Student: The target is a bacterial dTDP-4-dehydrorhamnose 3,5-epimerase: MRIEQTLFPDVIKIIPTVYFDDRGFFYESFKGPLLKDAGLVSEFVQDNHSFSKKNVLRGMHFQKGQTKLINVISGVIFDVFVDIRKDSKTFGKWQGVILDGQKKEILLIPDGFAHGFYVLSDEAHLVYKVSSVYDPYMEKSFRYDDPFVSIQWPEGEKILSQRDQSNLSLKQVVL

The starting minibinder is: DDLRDRLYRDARRLSIEYAEENGYEGLYAAARRLVRDLRRRYGLSSDDENTVFLFNYAQVVIVQYALDR

Modelled complex:
């Protein structure tokens, strides 16, 4: 297992060791004690699975105290995280990364960052772990096209849920 | 045309040229090379904000073009 930093030191990519033979591949997609011993997260308590078609955009979502571990099982997405820590020098700054299910790259997004993604492939299956159970009173969202954050999403149609079409600005939600 | 507009037009053109020949094989290395060549052409430093965003942009254009054809 190898760890790479992103633009933000606390948001990391985890690159597992993949074992291939004539039957296919095997890798450990999650090993809790390894992440805990590395000081990255103590526990994940809930798994979520999403299936999304091409041009689906989900985001931007965050829940205070929640760390996410993102694994694209199949498909290719543009995954985005935004610093929403109001006292941060980089508040409102973002980075996008390509996550390709065939590359097995796993993304850890700690508390303090909002998350969203856009599907580039025909389909995408994501499995992601969260360190706290979904709480509708704690989970917040802001609009994907927030003019302050100004995420440069890929060109193309954007297919959003009714909720994500109606999100407020980041500053309205956090400040 | 300001510098940012020229950079993105060149990045898009070169990314599509790459994708036409290669799909998105070698994505990371191709995007790094493309940005390095644009940095040299326009005299940009490695710390320039355009360099970071151009790298992400090139990857997206290569992947999106390759997947859509």

Where do they meet?

Tutor: The binder's third helix lies across target strands bearing F78 and W94 and loops bearing L120 and P154. All structures and binding changes here are computed rather than measured.

Student: Rank F to L at binder position 53 against the starting design: which binds more strongly?

Tutor: The variant is predicted to, and becomes the running best. Both side chains in this third-helix position rest on target W94, and binder V52 now meets target L7. The smaller leucine may let the helix settle closer.

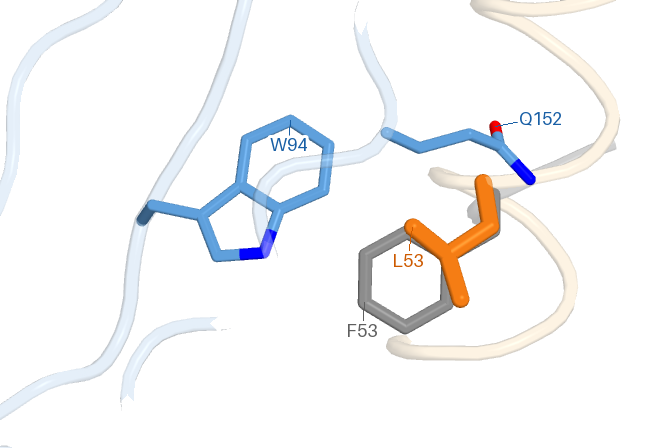
F to L at position 53 beside target W94 and Q152, with the old side chain gray, the new orange and target residues blue. Only one of the repeated predictions is pictured each time, with dashes for its possible hydrogen bonds; a bond that most other predictions lack is treated as absent in the text.

Student: If we introduce Y to P at position 8, should the binder improve?

Tutor: No, expect a decline, so Y8 stays. Tyrosine grazes target Q152, while proline has no lasting contact and probably also distorts the first helix.

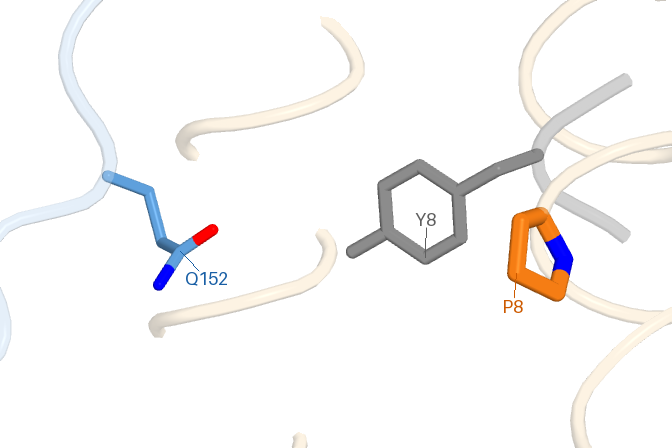
Y to P at position 8, with target Q152.

Student: Is L to I at position 27 with Q to S at position 64 a gain or a loss?

Tutor: A predicted wash, so neither is kept. In the second helix, I27 sits more fully on target I98. In the third, Q64 lies against target L120 and hydrogen-bonds to the E155 backbone, whereas serine just brushes P154. The binder shifts, gaining contacts with target L7, K13 and Q95 and losing others with W94, S121 and K54, which may balance out.

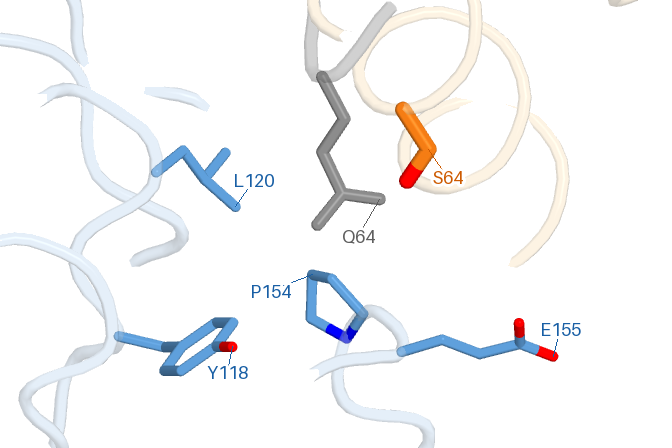
Q to S at position 64, with target Y118, L120, P154 and E155.

Student: How does Q to Y at position 64 rank against the running best?

Tutor: The running best is predicted to bind far more strongly and stays. The variant has no reliable placement on the target. A bulky ring plausibly cannot fit where glutamine reaches the backbone of target E155.

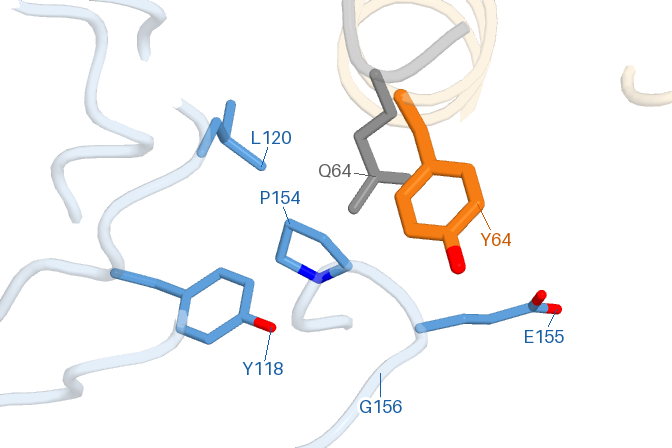
Q to Y at position 64, with target Y118, L120, P154, E155 and G156.

Student: Should V to W at position 60 improve binding?

Tutor: No, expect a steep decline, so V60 stays. This third-helix valine nestles against target F78 and P154. Tryptophan touches both and adds W153, but its bulk probably keeps the helix from seating well.

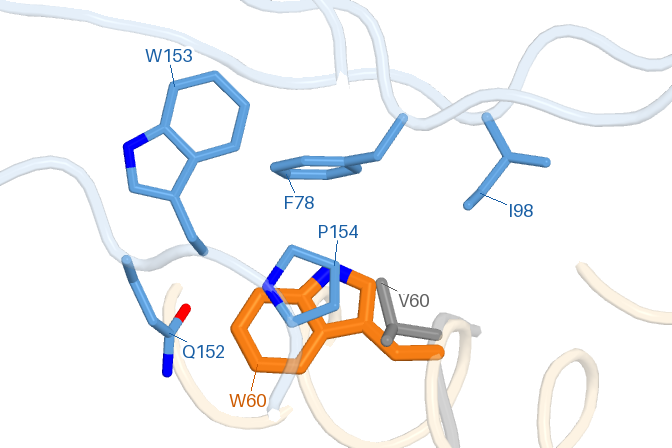
V to W at position 60, with target F78, I98, Q152, W153 and P154.

Student: Gain or loss for E to S at position 49 with Q to E at position 64?

Tutor: A large predicted loss, and both are dropped. S49 gives up a faint touch on target K93. E64 only skims target L120, P154 and E155, and cannot donate glutamine's hydrogen bond. Contacts appear at target K13 and K103, but binder V63, L67 and D68 each lose a partner. The mutations' effects cannot be separated.

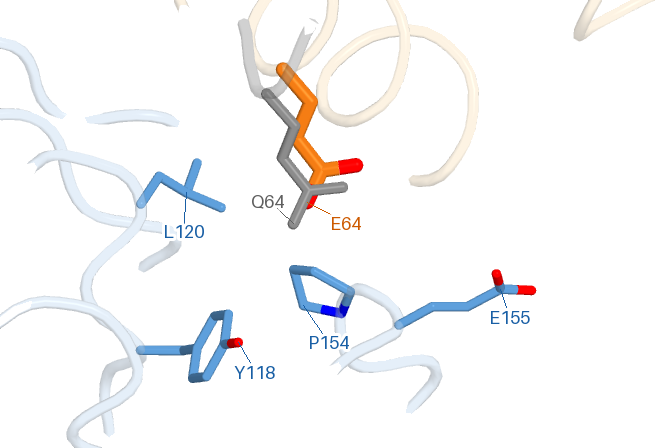
Q to E at position 64, with target Y118, L120, P154 and E155.

Student: Where does R to Y at position 12 with L to N at position 67 rank?

Tutor: Far below the running best in predicted binding, so neither stays. R12, in the first helix, only grazes target E155, while L67, late in the third, covers target L120 and S121. The variant finds no dependable pose. Losing that nonpolar cover may matter, though either mutation could be responsible.

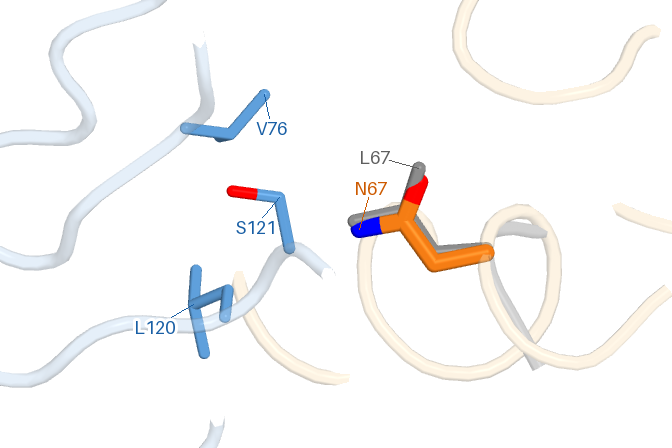
L to N at position 67, overlaid on the earlier design's pose, with target V76, L120 and S121.

Student: Would L to R at position 3 help?

Tutor: No, expect no meaningful change, and L3 stays. Neither residue at this end of the first helix holds any contact with the target.

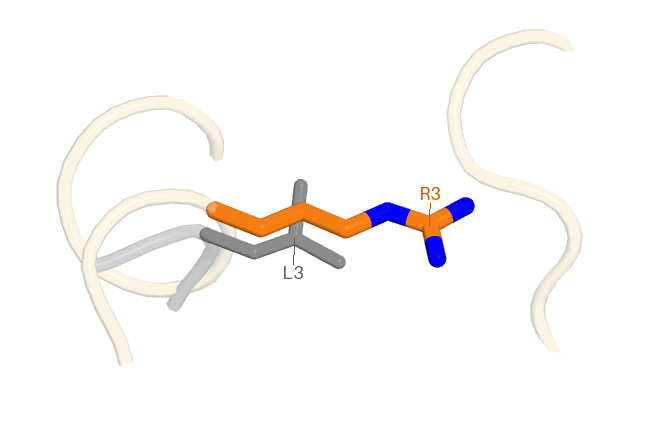
L to R at position 3, with no target residue near enough to draw.

Student: Is Y to R at position 8 with V to T at position 60 a gain or a loss?

Tutor: A heavy predicted loss, so both are discarded. With no trustworthy pose, I can only infer a cause. Threonine would bring a hydroxyl to valine's greasy spot on target F78 and P154, but replacing Y8 near target Q152 could also contribute.

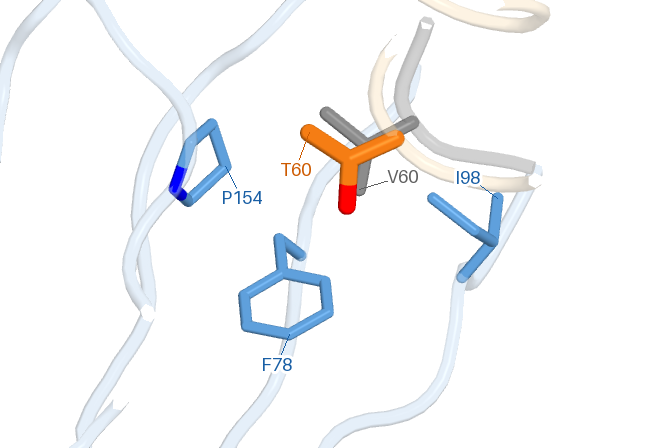
V to T at position 60, overlaid on the earlier design's pose, with target F78, I98 and P154.

Student: Rank D to T at position 2 with Y to E at position 28.

Tutor: The variant appears stronger in the prediction, and both carry forward. Position 2, in a loop, stays clear of the target. In the second helix, Y28 has no stable partner, whereas E28 forms a salt bridge with target K13. That could explain the gain, but this step isolates neither mutation.

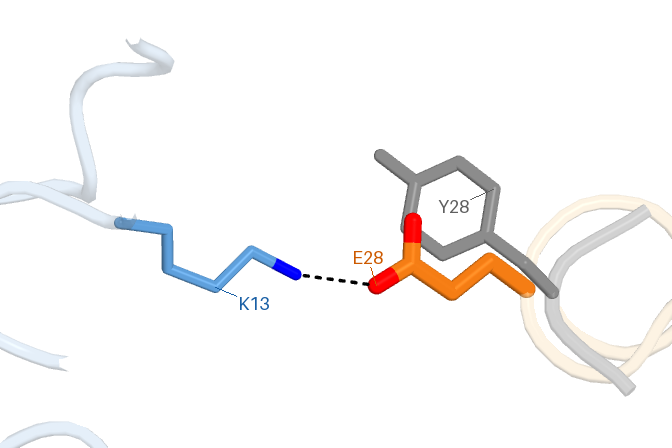
Y to E at position 28, with target K13.

Student: Should we expect improvement from Q to M at position 64 with L to H at position 67?

Tutor: No, expect a sharp decline, and neither is kept. No convincing pose emerges. Methionine cannot make glutamine's hydrogen bond to target E155, and histidine is more polar than the leucine on target V76, L120 and S121. Either might be the cause.

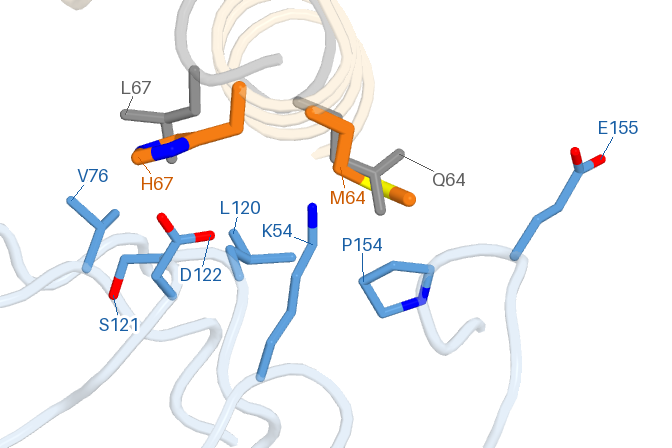
Q to M at position 64 and L to H at position 67, with target K54, V76, L120, S121, D122, P154 and E155.

Student: Gain or loss for N to Q at position 56?

Tutor: A predicted gain, and it joins the running best. From the third helix, asparagine hardly reaches target F78, W94 and G96. Glutamine lies against W94 and G96 and hydrogen-bonds to the G96 backbone. Its extra methylene seems to supply the reach.

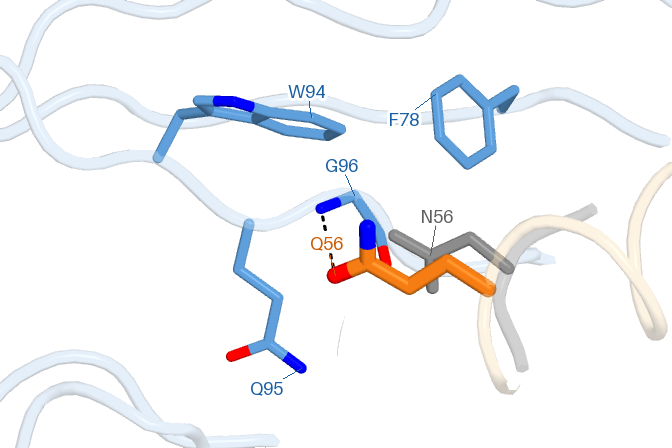
N to Q at position 56, with target F78, W94, Q95 and G96.

Student: How does L to V at position 27 rank?

Tutor: They look equivalent in the prediction, so L27 stays. The shorter valine loses target I98, and binder E28's salt bridge to target K13 also goes, suggesting neither contact is essential.

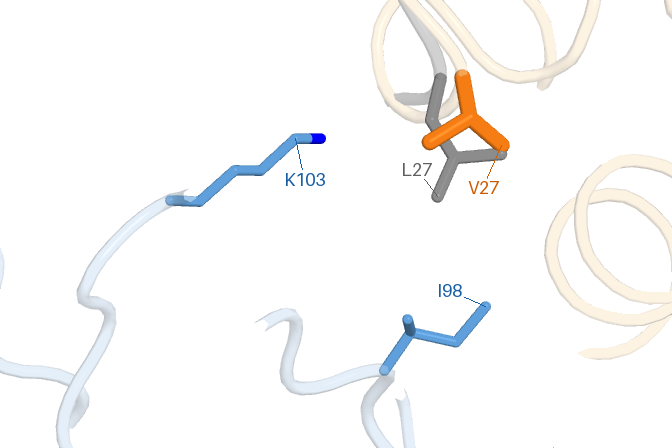
L to V at position 27, with target I98 and K103.

Student: Would R to Q at position 4 improve things?

Tutor: No, expect little change, and R4 stays. Its hydrogen bond from the first helix to target Q152 disappears, as does binder Q56's packing on target W94. The contacts don't explain why this costs so little.

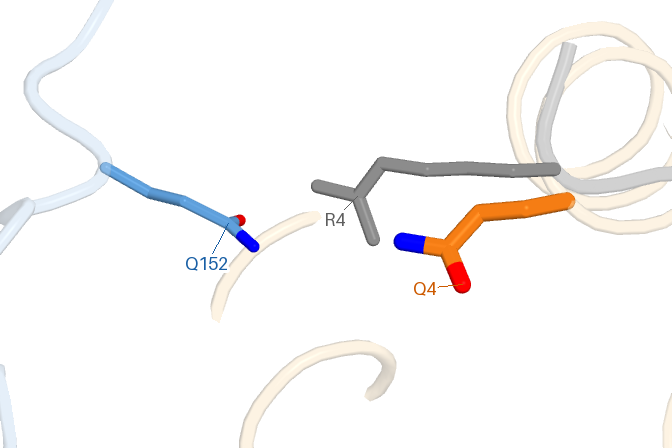
R to Q at position 4, with target Q152.

Student: Is L to Q at position 67 a gain or a loss?

Tutor: A predicted loss, so L67 stays. Glutamine keeps target S121 but leaves V76 and L120, which presumably prefer a nonpolar partner. Binder Q59 picks up target I98 as V63 loses it, and polar links to target D100 and K93 vanish.

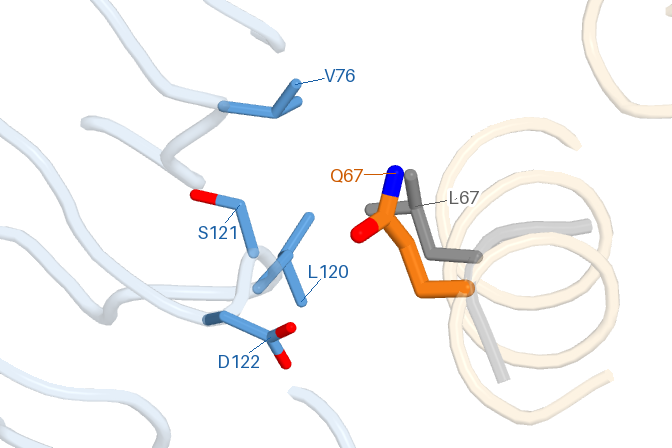
L to Q at position 67, with target V76, L120, S121 and D122.

Student: Which design comes out best overall?

Tutor: The one carrying T2, E28, L53 and Q56, predicted to bind far better than the start, with a confidently modelled interface: DTLRDRLYRDARRLSIEYAEENGYEGLEAAARRLVRDLRRRYGLSSDDENTVLLFQYAQVVIVQYALDR

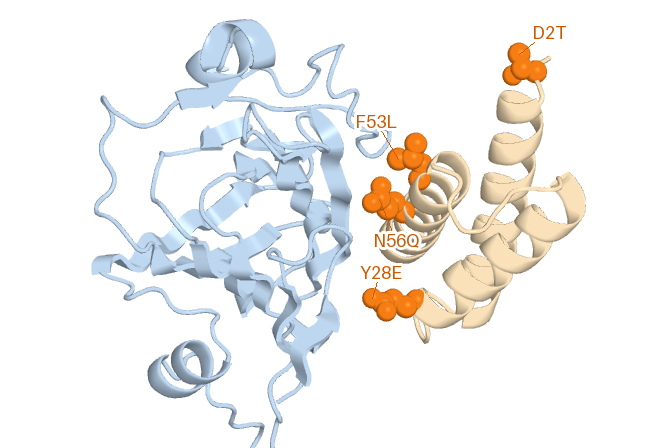
The final complex, with the target pale blue, the binder pale orange and side chains that differ from the start as orange spheres.

Student: What does this target want from a binder?

Tutor: The predictions favor a closely fitted third helix: leucine at 53 on target W94, compact valine at 60 on F78 and P154, and nonpolar leucine at 67 on V76 and L120. They favor glutamines at 56 and 64 reaching the backbone of target G96 and E155, although serine at 64 is tolerated alongside I27 in a shifted pose. Glutamate at 28 may help through target K13, despite the like charges of target E4 and E105 nearby. Binder positions 3, 4 and 27 look more forgiving. The predictions argue against bulky aromatics at 60 or 64, polar residues at 67 and proline at 8.